Ranking edits to an antibody Fv against a bacterial ABM domain-containing protein

The target is a bacterial ABM domain-containing protein.

Target sequence: MEKIVIVKWRIKQSEAPRLLKLLPELAERTRAEAGNVSYAVYQSEQDPCELLLHEHYVDAAAAEAHKQSEHYQRIVVNEIIPHLELREVALVTRFA

Starting Fv, numbered sequentially along each chain: VH: EVQLVESGGGLVQPGGSLRLSCAASGFDVSKYFMNWVRQAPGKGLEWVGQIFDKFDEGTTHYAESVKGRFTISRDDSKNSLYLQMNSLKTEDTAVYYCARYDNVERDLEYWGQGTTVTVSS VL: DIVMTQTPLSLSVTPGQPASISCKSSQSLVPGTGSTFLNWVLQKPGQSPQRLIYEASNRVSGVPDRFSGSGSGTDFTLKISRVEAEDVGVYYCMQTFLRYTFGQGTKLEIK

Every structure and effect reported here rests on a computed prediction of the interface, not on measurement.

1. Heavy-chain F52E + light-chain T33S + S35Y ranks far lower than the starting design, which remains the baseline. Before the edits, heavy-chain Phe52 rests against target Val77, light-chain Thr33 hydrogen-bonds to target Glu79, and light-chain Ser35 grazes the same glutamate. The variant cannot be placed reliably. A charge beside hydrophobic Val77 may be costly, but the three effects cannot be separated.

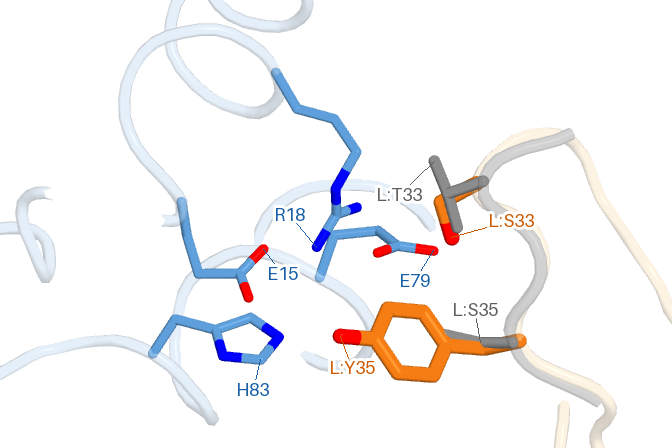
Light-chain T33S + S35Y is laid onto the baseline pose near target Glu15, Arg18, Glu79 and His83, with old side chains gray, new ones orange and target residues blue. Throughout, dashed lines are the polar contacts of just the one model drawn; some don't hold up in repeat predictions, and the text doesn't count them.

2. Heavy-chain D56W is predicted to be strongly deleterious. In CDR-H2, Asp56 forms a salt bridge with target Arg87, a hydrogen bond to Tyr72 and a backbone hydrogen bond to Lys67. No dependable pose emerges with tryptophan, whose bulk probably does not fit this polar site.

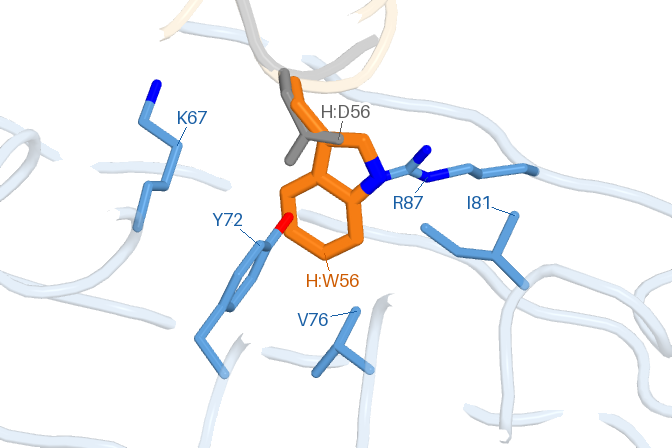
Heavy-chain D56W is laid onto the baseline pose beside target Lys67, Tyr72 and Arg87.

3. Light-chain T33K is expected to reduce affinity sharply. It replaces the CDR-L1 threonine that lies against and bonds to target Glu79, and the new contacts are uncertain. Lysine might seem a natural partner for glutamate, but its long, positive side chain may sit poorly near target Arg18.

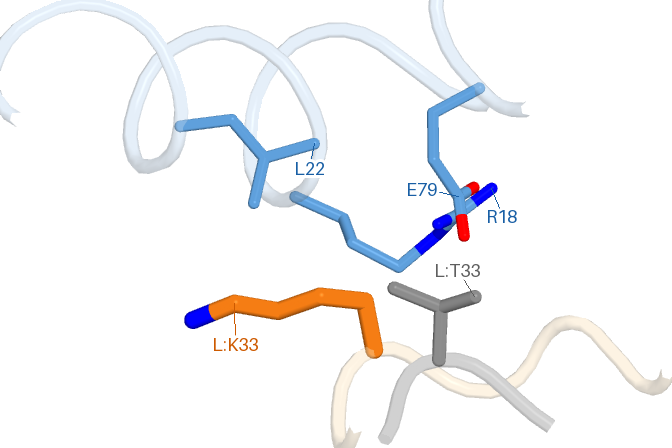
Light-chain T33K is shown with target Arg18, Leu22 and Glu79.

4. Heavy-chain F52D + N103H + R106K comes out far behind in the prediction. In the baseline, Phe52 meets target Val77, Asn103 meets target Pro82, and Arg106 hydrogen-bonds to the backbone of target Asn78. The variant has no reliable pose. As in step 1, an acid at position 52 is a suspect, though it is not tested alone.

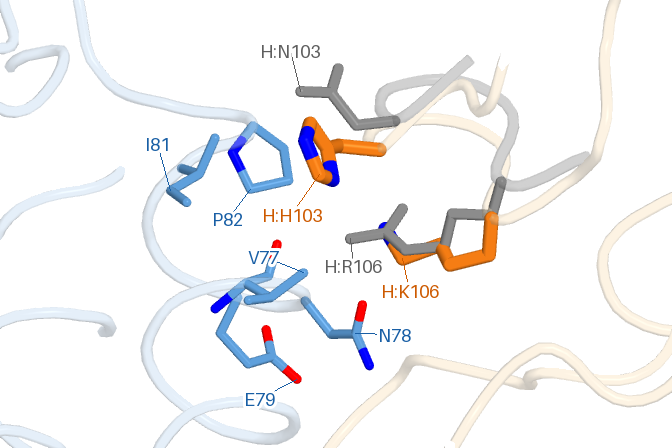
Heavy-chain N103H + R106K appears with target Val77, Asn78, Ile81 and Pro82.

5. Heavy-chain N103V is expected to enhance affinity greatly and becomes the baseline. This CDR-H3 position trades asparagine's contact with target Pro82 for valine's packing against target Ile81. The likely gain is a better hydrophobic match, since valine covers a nonpolar surface without burying an amide that needs hydrogen-bond partners.

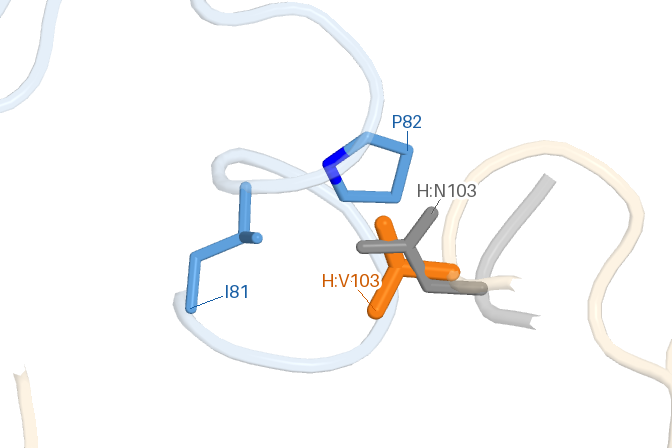
Heavy-chain N103V is shown beside target Ile81 and Pro82.

6. Light-chain F97L is predicted to be neutral, so the baseline keeps Phe97. Leucine gives up the ring's contact with target Arg74 but preserves the backbone hydrogen bond to target Asn78. The aromatic ring at this CDR-L3 position therefore appears to add little.

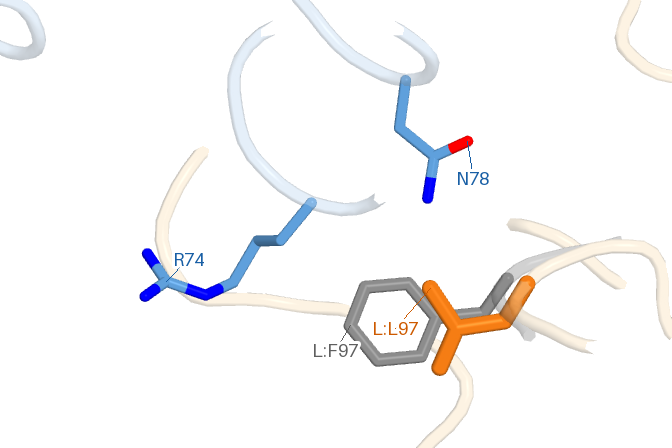
Light-chain F97L appears with target Arg74 and Asn78.

7. Light-chain S35P ranks far lower than the baseline. Ser35 now hydrogen-bonds to target Glu79, whereas proline only brushes it. The missing hydroxyl may matter, and proline's restricted backbone may also distort CDR-L1.

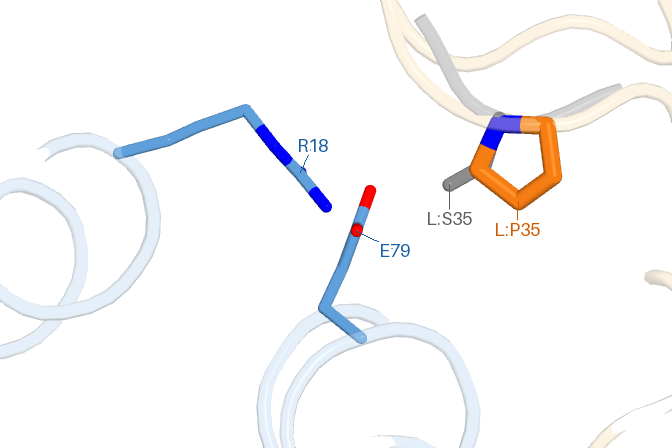
Light-chain S35P is drawn with target Arg18 and Glu79.

8. With heavy-chain F52K, the Fv is expected to be a much weaker binder. Lysine still lies against target Val77 and adds a hydrogen bond to target Gln73, but heavy-chain Thr59 loses its bond to target Glu64. The new polar contact apparently cannot compensate for replacing a broad hydrophobic ring with a flexible, charged chain.

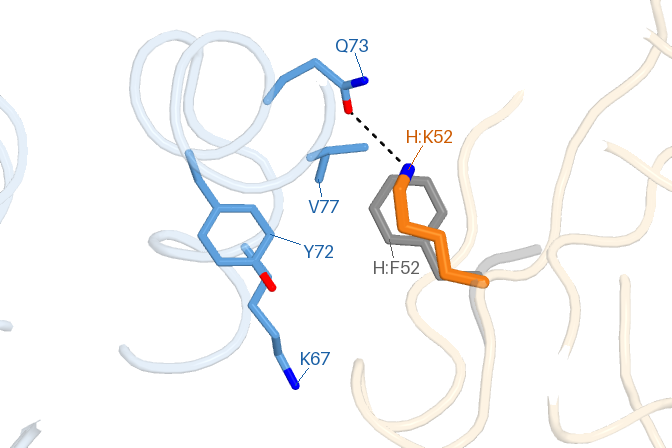
Heavy-chain F52K is shown among target Lys67, Tyr72, Gln73 and Val77.

9. Heavy-chain V103N + R106Y + light-chain T96S is predicted to be highly deleterious. It removes the valine against target Ile81 and the arginine that engages target Asn78 and Pro82, while light-chain Thr96 only skims Asn78. The new contacts are unresolved. Undoing step 5 probably explains part of the drop, and the share of the other edits is unknown.

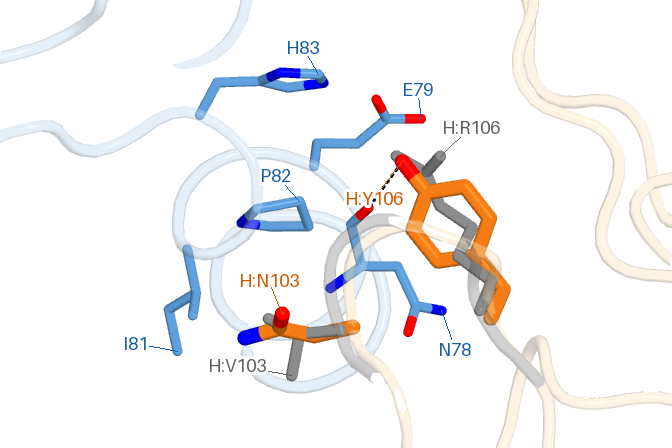
Heavy-chain V103N + R106Y appears with target Asn78, Ile81 and Pro82.

10. Heavy-chain E57D comes out behind in the prediction. Glu57 in CDR-H2 forms salt bridges with target Lys3 and Lys67 and rests on Leu91, while aspartate hardly reaches Lys67. The charge is unchanged but the side chain is one methylene shorter, which suggests that reach matters here.

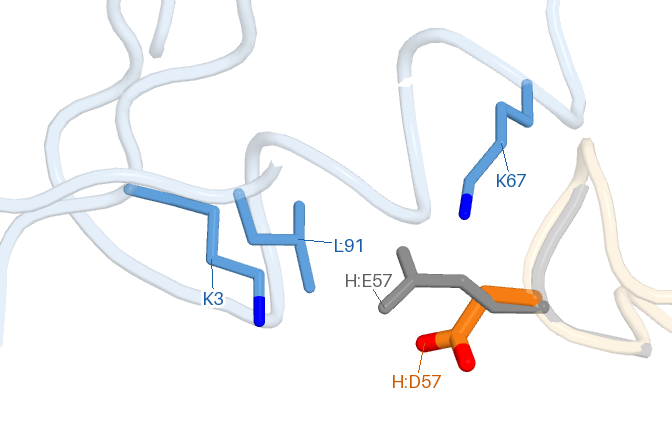
Heavy-chain E57D is drawn with target Lys3, Lys67 and Leu91.

11. Light-chain T33H ranks about level with the baseline and is not adopted. Here Thr33 has a backbone hydrogen bond to target Arg18, touches Leu22, and both touches and bonds to Glu79. Histidine simply leans on Arg18. The contacts do not explain why losing so much costs so little.

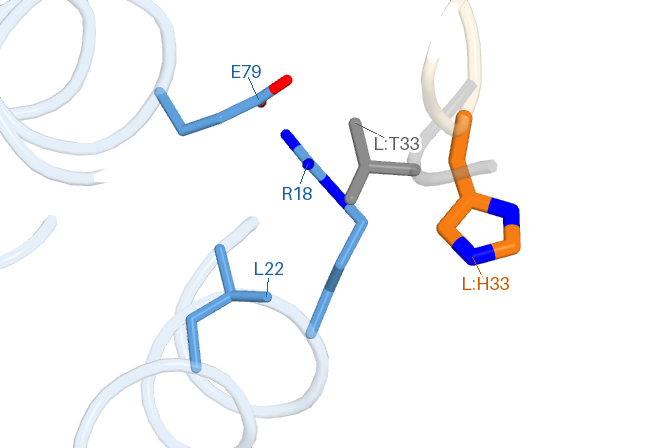
Light-chain T33H is shown with target Arg18, Leu22 and Glu79.

12. Heavy-chain F33L + D56N + light-chain S35N is expected to reduce affinity greatly. The edits respectively remove a CDR-H1 ring from target Val77, neutralize a partner of target Arg87, and replace a serine bonded to target Glu79. With no trustworthy pose, the loss cannot be assigned to any one of them.

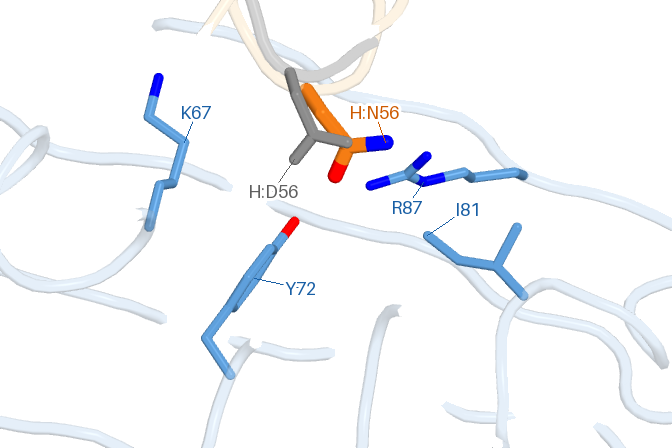
Heavy-chain D56N is laid onto the baseline pose near target Lys67, Tyr72 and Arg87.

13. Heavy-chain R106G falls far behind in the prediction. Arg106 bonds to the backbone of target Asn78 and lies against Pro82, and the glycine variant cannot be positioned with confidence. Losing the side chain probably removes useful contact, and may also make CDR-H3 too flexible.

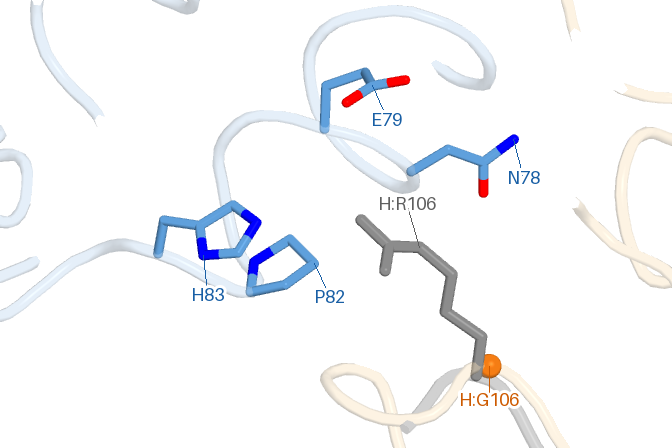
Heavy-chain R106G appears with target Asn78, Glu79, Pro82 and His83.

14. Heavy-chain D56S + D107T + light-chain P31S is predicted to be beneficial, and all three edits join the baseline. Heavy-chain Ser56 gives up aspartate's salt bridge and its backbone bond to target Lys67, but hydrogen-bonds to target Tyr72 and Arg87. Light-chain Ser31 bonds to target Glu79, which proline only grazes. Heavy-chain position 107 makes no lasting target contact either way, and light-chain Phe97 leaves target Arg74. The new Glu79 bond may help, but no edit is isolated.

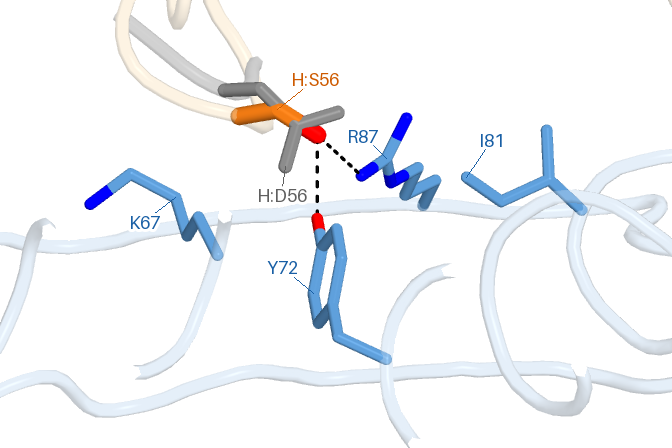
Heavy-chain D56S is shown with target Lys67, Tyr72, Ile81 and Arg87.

15. Light-chain G32E ranks higher and is carried into the baseline. Where glycine scarcely meets target Glu79, Glu32 makes a backbone hydrogen bond to it. The edit also brings a negative charge close to target Glu25, so a better-seated CDR-L1 backbone may outweigh some repulsion.

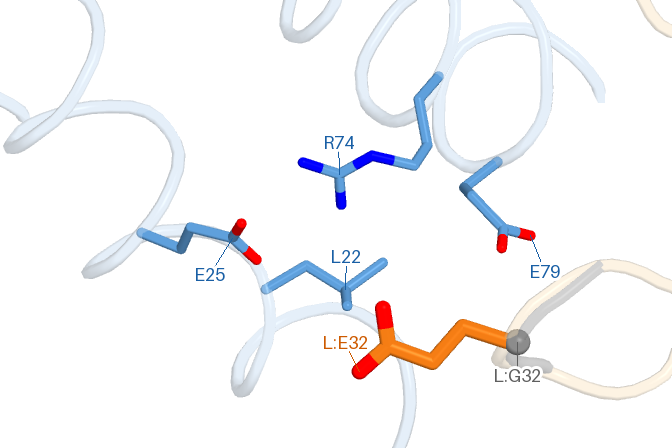
Light-chain G32E is drawn with target Leu22, Glu25, Arg74 and Glu79.

16. Heavy-chain S56D + V103N + light-chain S35N is expected to give a weaker binder. Heavy-chain Asp56 regains its salt bridge with target Arg87, but Asn103 touches target Pro82 instead of Ile81. Light-chain position 35 makes only glancing contact before and after. Elsewhere, heavy-chain Arg106 leaves Pro82 and light-chain Thr33 loses its backbone bond to target Glu79. Given step 5, losing the valine is a plausible contributor.

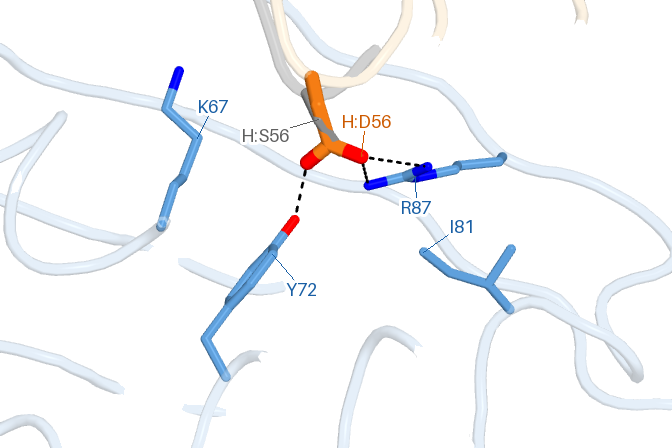
Heavy-chain S56D appears with target Lys67, Tyr72, Ile81 and Arg87.

17. Heavy-chain F55Q + V103M + light-chain F37L ranks far lower, leaving the baseline unchanged. Heavy-chain Phe55 covers target Arg87 and Val89, heavy-chain Val103 meets target Ile81, and light-chain Phe37 rests on target Asn78. The variant yields no dependable pose. Altering these packing surfaces together probably spoils the fit, though their separate roles are unknown.

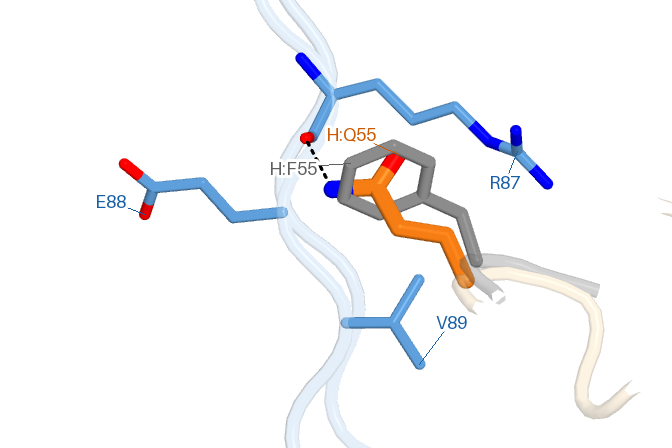
Heavy-chain F55Q is shown beside target Arg87, Glu88 and Val89.

The best design overall is the baseline from step 15, carrying heavy-chain D56S + N103V + D107T and light-chain P31S + G32E. It has a confidently predicted interface and is expected to be a much stronger binder than the start.

Final sequence: VH: EVQLVESGGGLVQPGGSLRLSCAASGFDVSKYFMNWVRQAPGKGLEWVGQIFDKFSEGTTHYAESVKGRFTISRDDSKNSLYLQMNSLKTEDTAVYYCARYDVVERTLEYWGQGTTVTVSS VL: DIVMTQTPLSLSVTPGQPASISCKSSQSLVSETGSTFLNWVLQKPGQSPQRLIYEASNRVSGVPDRFSGSGSGTDFTLKISRVEAEDVGVYYCMQTFLRYTFGQGTKLEIK

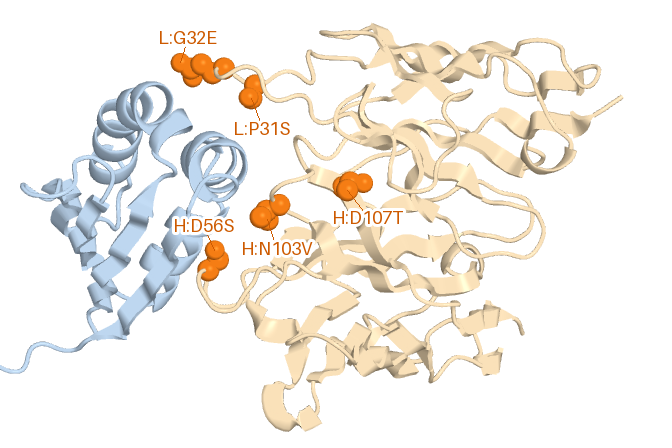
The whole final complex shows the target in pale blue and the binder in pale orange, with side chains that differ from the start as orange spheres.

In the heavy chain, the predictions favor hydrophobic packing against the target's helical surface. The clearest cases are valine at 103 against target Ile81 and phenylalanine at 52 against target Tyr72 and Val77. They also favor arginine at 106 beside target Pro82, and glutamate at 57, long enough to reach target Lys3 and Lys67. Position 56 suits a small polar partner for target Tyr72 and Arg87, either serine or aspartate.

In the light chain, the predictions favor hydrogen bonds to target Glu79, supplied by Ser31, the backbone of Glu32, and Thr33. Histidine at 33 and leucine at 97 are tolerated where tested. Heavy-chain Phe33 and Phe55 and light-chain Phe37 seem worth keeping, although that evidence comes only from combined edits.

The predictions disfavor a charge at heavy-chain 52, a bulky ring at 56, a shorter acid at 57 and glycine at 106, along with lysine at light-chain 33 and proline at light-chain 35.